# Tuning a minibinder against an enterococcal PTS EIIB domain

The target, a PTS EIIB type-3 domain-containing protein from Enterococcus: MKKVLWIYSLNVADGGGPIGYAVNTVGILTKERQAKLQGELGPAISLQFISYDITSKAVPAADLIIFNDRDAIYLSEAVKKNGLAISYRDLLIGNEEKIIQMIKAFFELPKN

The starting binder, 75 residues long: GIEFYSDEFIEFFGFDPKELEKNPIAFNQFLALLEELEKIDEEEIDKSELSEDDKRFLKKAVRKVKRERREQRQQ

Structure prediction before any mutation:
């Protein structure tokens, strides 16, 4: 099983409130959408959405780290080294097929 | 700056006005969201894979951003 972590929001030290993109901010990345994405990736890929503390020096443990392209400037090169930037616009308008294909291509899985 | 946006507008998008006032990263993330929402046409939302509830919310968000930009230009 491959582990994919999606940094879907950024936090600042001491667990202050979420900053940037959150579930209730726009209602875009709902639990229903998260479940659909997981279902389309199948059992071979575990997809988990996390909030990342940008003051942390830890690199989250995963086979692939996904982040919003507008957040790249806040992430260390160590985090981005095994990362995949996705288009913030694609996320907002629900262009999930493109995102799924990018993940499958990273792991060299069949597109269909 | 932040003074162009009411607390009610900021809170609609789920941000905390106090956090935006003191944290440039939070403010830049708020601006990034508004910039991307402003680019979205409602026809794109209608054609999307989003649920009907998500389409409705996204349309509200897009309309709110575009209205805010028009009002700012009229000042």
């Amino acid at each position: 099983m491959k582990k994919v972590l999606w940094i879907y929001s950024l936090n600042v030290a001491d667990g202050g409130g979420p900053i940037g993109y959150a579930v209730n901010t726009v209602g875009i990345l709902t639990k229903e959408r998260q479940a659909k994405l997981q279902g389309e990736l199948g059992p071979a890929i575990s997809l988990q959405f996390i909030s990342y503390d940008i003051t942390s020096k830890a690199v989250p443990a995963a086979d692939l780290i996904i982040f919003n392209d507008r957040d790249a400037i806040y992430l260390s090169e160590a985090v981005k080294k095994n990362g995949l930037a996705i288009s913030y616009r694609d996320l907002l308008i629900g262009n999930e097929e493109k995102i799924i294909q990018m993940i499958k291509a990273f792991f060299e899985l069949p597109k269909n | 700056g932040i003074e162009f946006y009411s607390d009610e507008f900021i809170e609609f998008f789920g941000f905390d006005p106090k956090e935006l006032e003191k944290n440039p990263i939070a403010f830049n993330q708020f601006l990034a969201l508004l910039e991307e929402l402003e680019k979205i046409d409602e026809e794109e939302i209608d054609k999307s894979e989003l649920s009907e509830d998500d389409k409705r919310f996204l349309k509200k968000a897009v309309r709110k951003v575009k209205r805010e930009r028009r009002e700012q230009r009229q000042q």

The target site combines a loop around I19 and G20, a patch containing R70, D71 and Y74, and a largely hydrophobic stretch at Y88, L92 and I93. The binder meets it mainly with helix 3. All structures and binding outcomes here are computed, not measured.

Each round makes swaps in the incumbent, the best design so far. Swapped residues are the binder's, and the partners they touch are the target's.

## Round 1

In F15T+Q29V+S48F, loop residue F15 starts against T25, Q29 touches L10 and hydrogen-bonds to D71, and S48 grazes I93. Does the binder become less sticky?

No, it is predicted to be about equally sticky, so the incumbent stays. T15 has no stable partner, V29 meets I19 and Y74, and F48 rests on I93. New hydrophobic contacts may offset the losses.

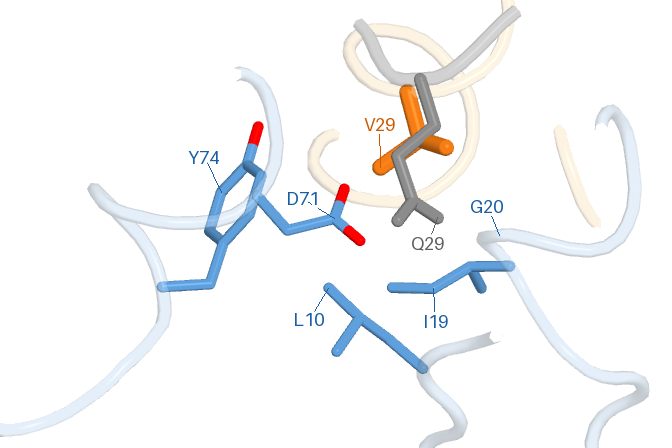
Q29V near target L10, I19, D71 and Y74, with the old side chain gray, the new one orange and the target blue. Each close-up shows one of several predicted models, with close polar atoms joined by dashes; the text goes by what most predictions agree on, which may be fewer bonds.

## Round 2

F15N+A26K+S48L revisits F15 and S48 and changes A26, which touches I19 from helix 3. Does this reduce affinity?

No, predicted affinity barely moves, and nothing is kept. N15 touches I19 and hydrogen-bonds to G20's backbone, K26 still meets I19, and L48 reaches I93. These positions seem accommodating.

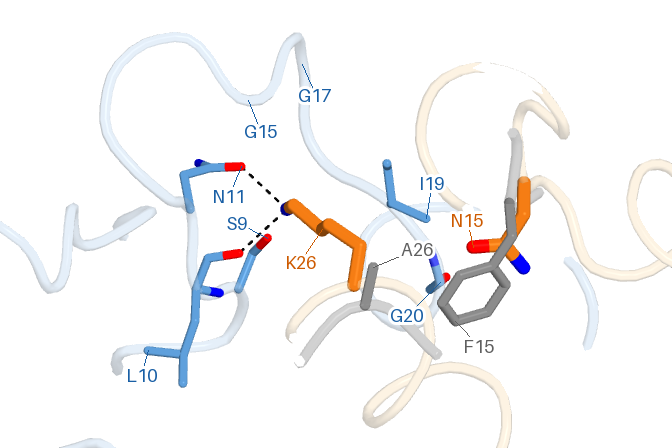
A26K and F15N near target L10, I19 and G20.

## Round 3

F13Y+L37K+L50H changes F13, with its backbone hydrogen bond to T25; L37, which brushes L92; and L50, against I93 and G94. Is affinity lost or gained?

Much is lost in the prediction, and no reliable pose emerges. A charged lysine may suit the hydrophobic surroundings of position 37 poorly.

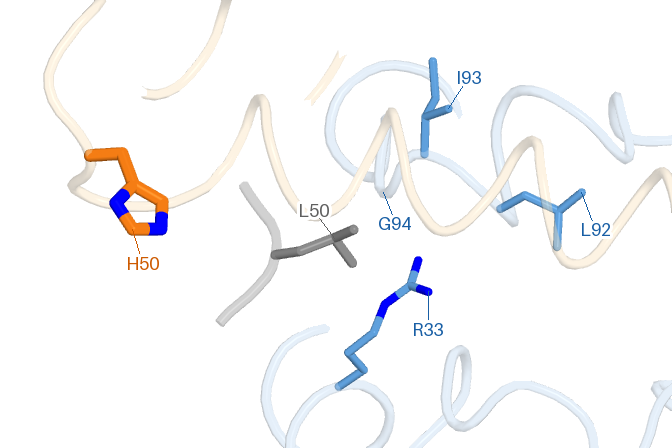
L50H overlaid on the earlier pose, near target L92, I93 and G94.

## Round 4

F13Y+I25V+E36T alters F13 again; I25, against I54 and Y74; and E36, which salt-bridges R70 and touches Y88. Does the grip weaken?

Yes, the predicted grip is far weaker, with the placement uncertain. Threonine cannot form the salt bridge, one possible cause.

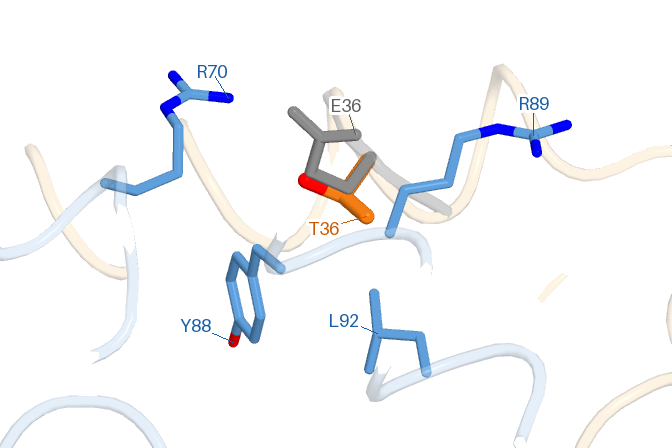
E36T overlaid on the earlier pose, near target R70 and Y88.

## Round 5

F4G+K39E replaces F4, which has no steady partner, and K39, whose positive charge lies near R70. Does affinity fall?

Yes, predicted affinity falls sharply. E39 only grazes R89, and binder E36 leaves Y88. Removing a repulsion sounds helpful, but losing F4's ring may unsettle the binder's own fold.

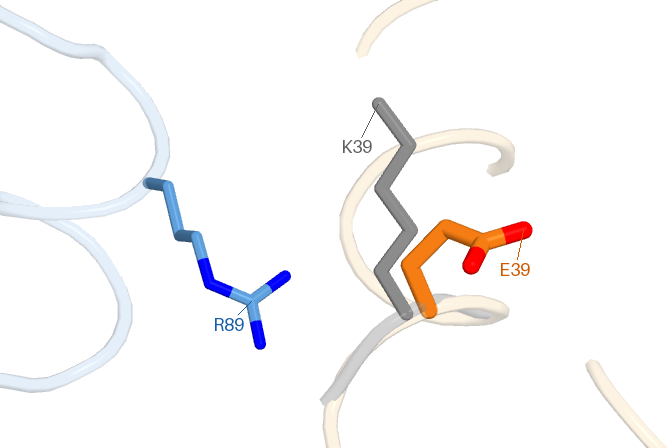
K39E near target R89.

## Round 6

F13L+E36M+E44I changes F13 by T25 and two glutamates, E36 paired with R70 and E44 with R89. Is the result tighter or looser?

It is predicted to be far looser, without a dependable pose. Neutral side chains cannot balance those arginines, which plausibly contributes.

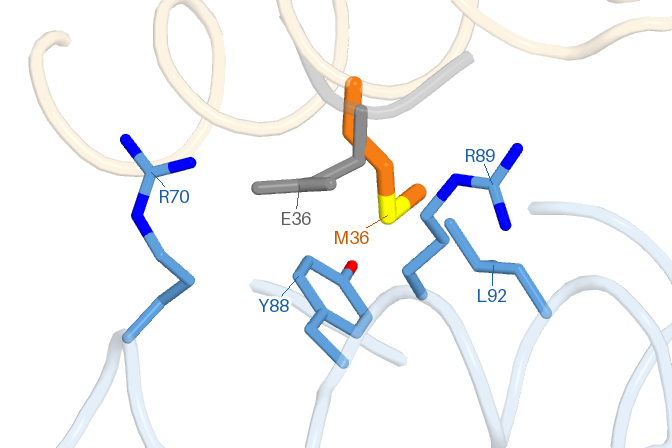
E36M overlaid on the earlier pose, near target R70, Y88 and R89.

## Round 7

L37K+F57Y+L58Y changes L37, beside L92, and two helix 5 residues: F57, against V26 and G27, and L58, against I28. Does stickiness drop?

Yes, modelled stickiness drops steeply, and the pose is unresolved. Each swap adds polarity to a hydrophobic contact, which may be costly.

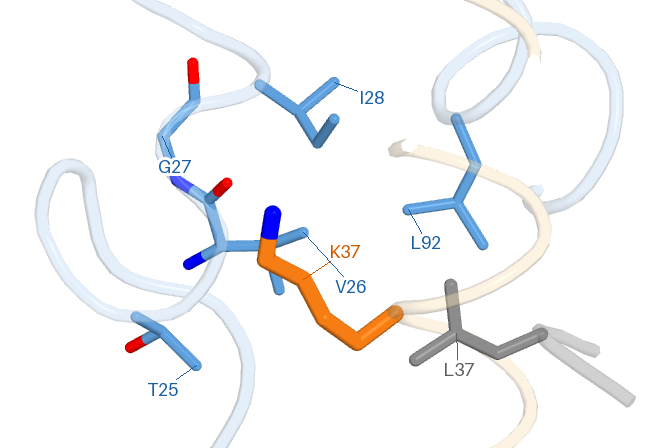
L37K overlaid on the earlier pose, near target V26, I28 and L92.

## Round 8

I25L+I40Y+L50F changes I25, against I54 and Y74; I40, against L92 and I93; and L50, against I93 and G94. Does this lower affinity?

Yes, computed affinity is far lower, with no trustworthy pose. Tyrosine might crowd position 40, though no swap is tested alone.

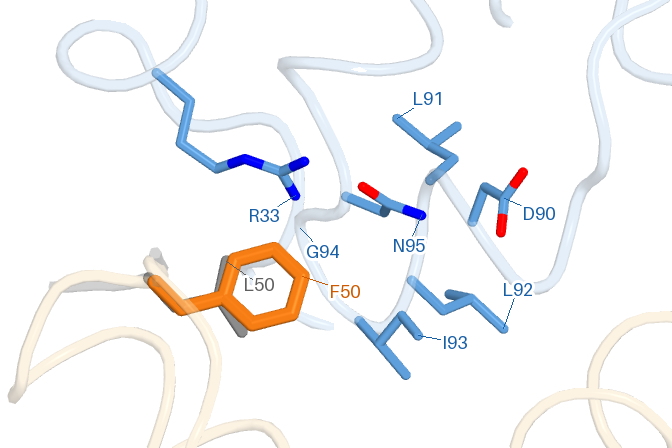
L50F overlaid on the earlier pose, near target L92, I93 and G94.

## Round 9

A26D+E36Q changes A26, on I19, and E36, on R70 and Y88. Does affinity rise or fall?

It falls heavily in the prediction, and the binder cannot be placed reliably. Glutamine keeps glutamate's shape without its charge, suggesting that charge matters, but aspartate beside hydrophobic I19 could also hurt.

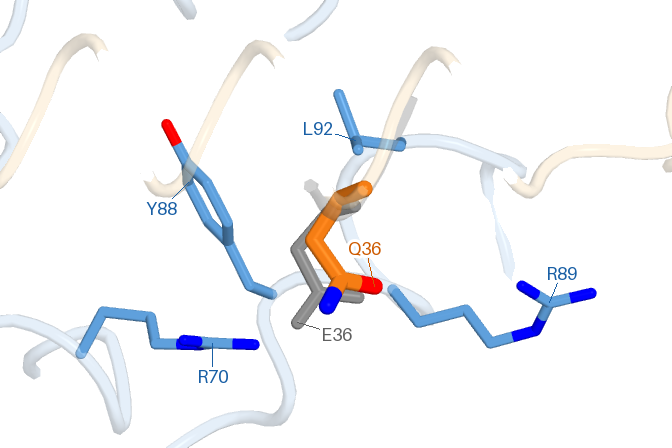
E36Q near target R70 and Y88.

## Round 10

F13H+Q29R changes F13, backbone-bonded to T25, and Q29, which touches L10 and hydrogen-bonds to D71. Does the binder become less sticky?

No, it is predicted to be stickier and becomes the incumbent. H13 rests against T25. R29 salt-bridges D71, hydrogen-bonds to I19's backbone and touches L10, G20 and Y74. Binder L50 leaves G94, and F57 leaves V26. Arginine's reach and charge probably suit this pocket, though H13 may contribute.

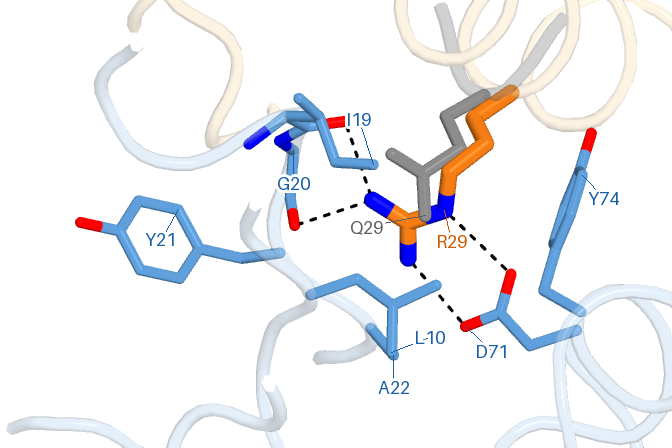
Q29R near target L10, I19, G20, D71 and Y74.

## Round 11

F12Y+F27H+A61S changes F12, which skims T25 and V26 from helix 1, plus F27 and A61, which lack steady partners. Does this reduce affinity?

No, it raises predicted affinity, and all three swaps join the incumbent. Y12 settles against V26, while H27 and S61 still lack partners. The contacts do not establish which swap helps.

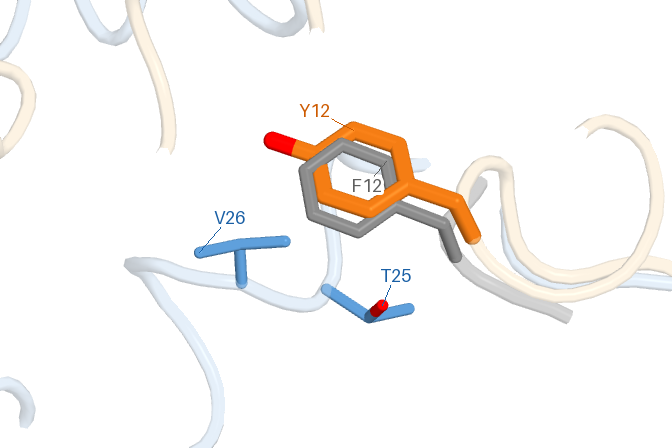
F12Y near target T25 and V26.

## Round 12

Y12F+E36P changes Y12, on V26, and E36, on R70 and Y88. Is affinity lost or gained?

The predicted loss is large, with no credible pose. Proline removes the charge and probably disrupts helix 3.

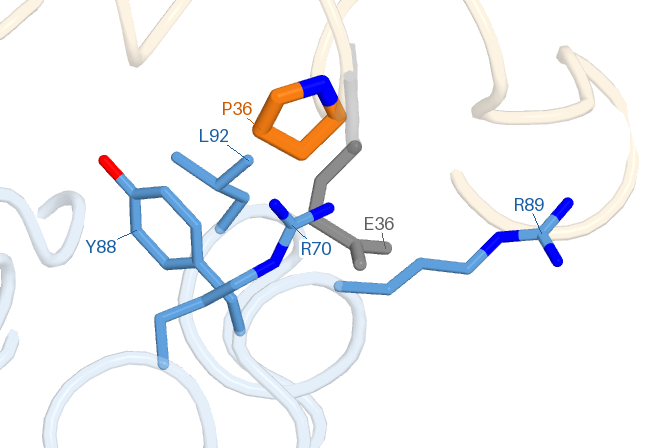
E36P near target R70 and Y88.

## Round 13

G14I+A32W enlarges G14, whose backbone hydrogen-bonds to Y21's, and A32, which touches R70. Does the grip weaken?

Yes, the modelled grip weakens greatly, and the pose shifts. I14 meets N24 instead, and W32 spreads over R70, I73, Y74 and Y88. Binder R29 leaves L10 and Y74, and L33 leaves Y88. Added bulk seems to displace existing contacts, despite creating others.

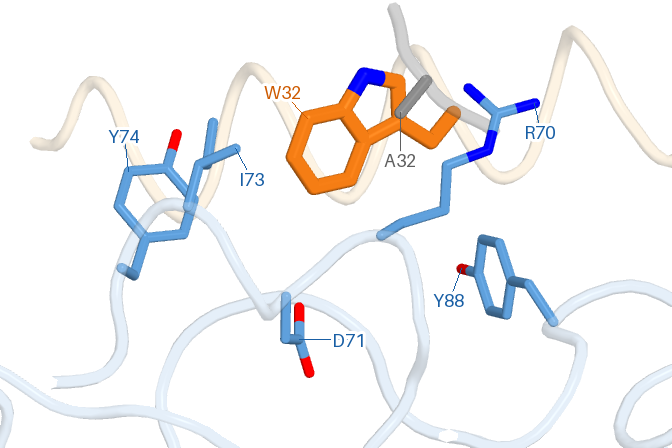
A32W near target R70, I73, Y74 and Y88.

## Round 14

I25V+D41E shortens I25, against I54 and Y74, and lengthens loop residue D41, which grazes R89. Does affinity decline?

Yes, predicted affinity declines sharply, leaving the pose in doubt. The contacts do not explain why such conservative swaps cost so much.

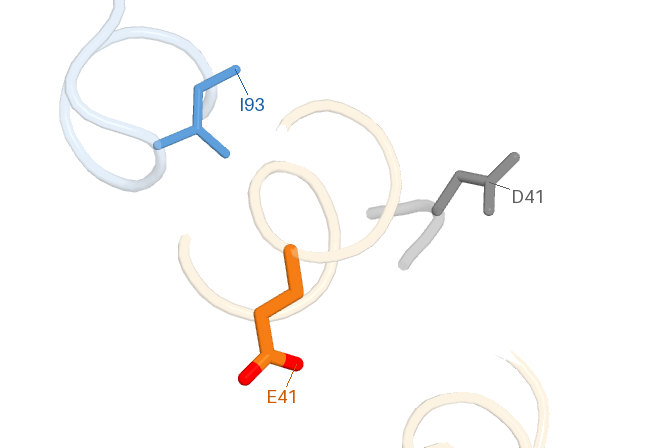
D41E overlaid on the earlier pose, near target I93.

## Round 15

N23F+R29Y+K39Y changes N23, which brushes I19; R29, paired with D71; and K39, near R70. Is binding stronger or weaker?

It is predicted to be far weaker. F23 meets P18, and Y39 makes a backbone hydrogen bond to R89. Y29 touches Y21, D71 and Y88 and hydrogen-bonds to N68, but probably cannot replace arginine's salt bridge and bonds to the I19 and G20 backbone.

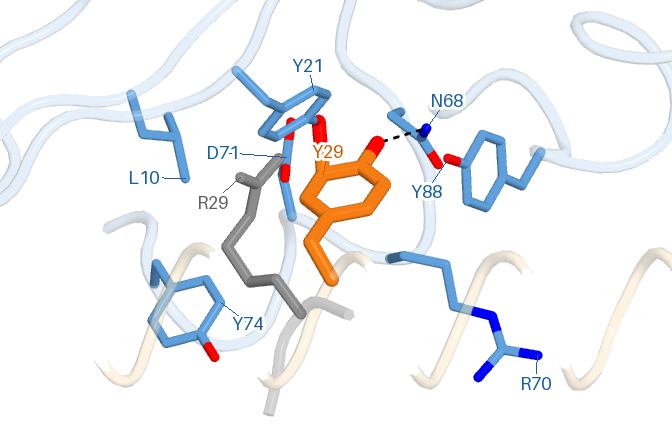
R29Y near target Y21, N68, D71 and Y88.

## Round 16

I25V+R29I+L33N changes I25, on I54 and Y74; R29, paired with D71; and L33, on Y88 and L92. Does stickiness drop?

Yes, predicted stickiness drops a long way. V25 and I29 both meet I19 and Y74, while N33 hydrogen-bonds to Y88 but leaves L92. Losing arginine's polar bonds and leucine's hydrophobic cover may both matter.

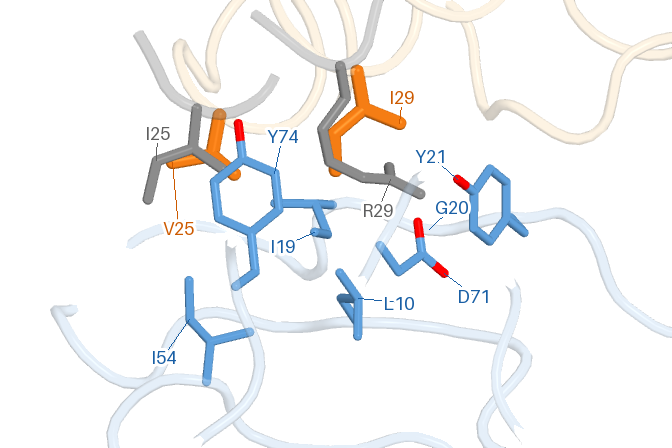
R29I and I25V near target I19, I54, D71 and Y74.

## Round 17

D41G+L50Y changes two loop residues, D41 near R89 and L50 against I93. Does this reduce affinity?

No, computed affinity is about the same, and the incumbent stands. G41 has no steady partner. Y50 touches V26, G27 and L92 through G94, hydrogen-bonding to N24 and the backbone of L91, L92 and G94. Binder L58 leaves I93. A ring fits here, but extra contacts need not bring a gain.

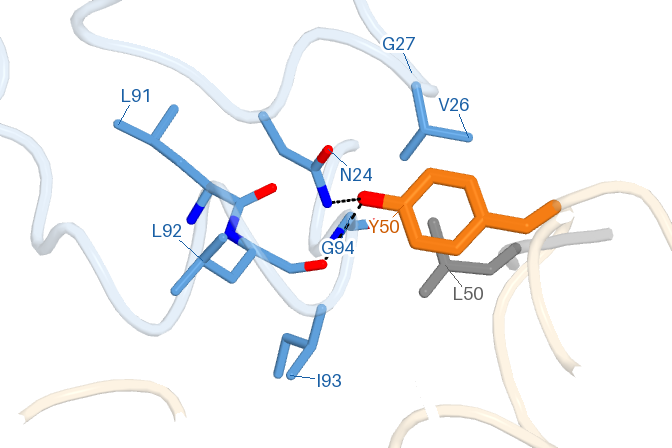
L50Y near target N24, V26, L92, I93 and G94.

## Round 18

G1S+Y12F+I25V changes G1, which lacks a steady partner; Y12, on V26; and I25, on I54 and Y74. Is affinity lost or gained?

Neither, by prediction, so the incumbent remains. S1 finds no partner, F12 keeps V26, and V25 keeps its neighbors and adds I19. Tolerance here suggests that the accompanying swaps drove the earlier losses involving Y12F or I25V.

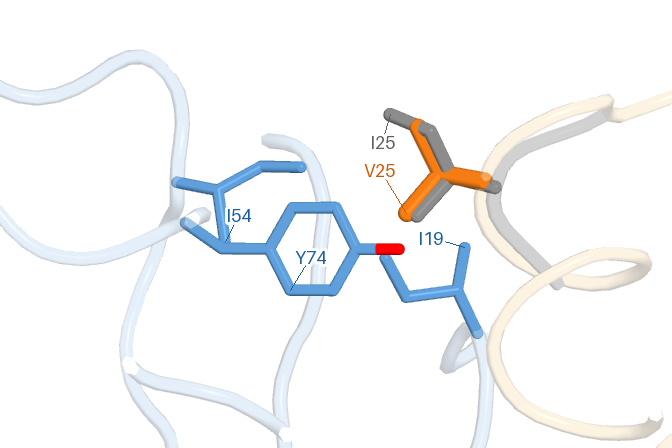
I25V near target I19, I54 and Y74.

## What this target wants

The best design comes from round 11 and carries F12Y+F13H+F27H+Q29R+A61S. Its interface is confidently modelled, and it is predicted to bind far better than the start.

Its sequence: GIEFYSDEFIEYHGFDPKELEKNPIAHNRFLALLEELEKIDEEEIDKSELSEDDKRFLKKSVRKVKRERREQRQQ

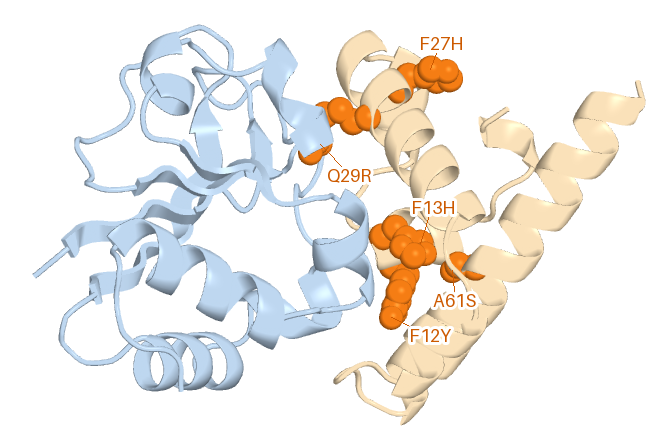
The final complex, with the target pale blue, the binder pale orange and side chains changed from the start as orange spheres.

The predictions favor an interface centered on binder helix 3. Arginine at 29 reaches target D71 and the I19–G20 backbone, while binder glutamates 35 and 36 pair with target R70, and glutamate 44 with R89. Hydrophobic binder residues support them: isoleucine or valine at 25 against I54 and Y74, leucine at 33 against Y88 and L92, and isoleucine at 40 against L92 and I93. Binder position 12 accepts either phenylalanine or tyrosine against target V26, and position 50 accepts leucine or tyrosine against I93.

The predictions argue against replacing binder E36 or R29, enlarging G14 and A32 together, or putting lysine at 37. Because every round combines swaps, these cautions are inferences, best supported at position 36, where every replacement accompanies a large predicted loss.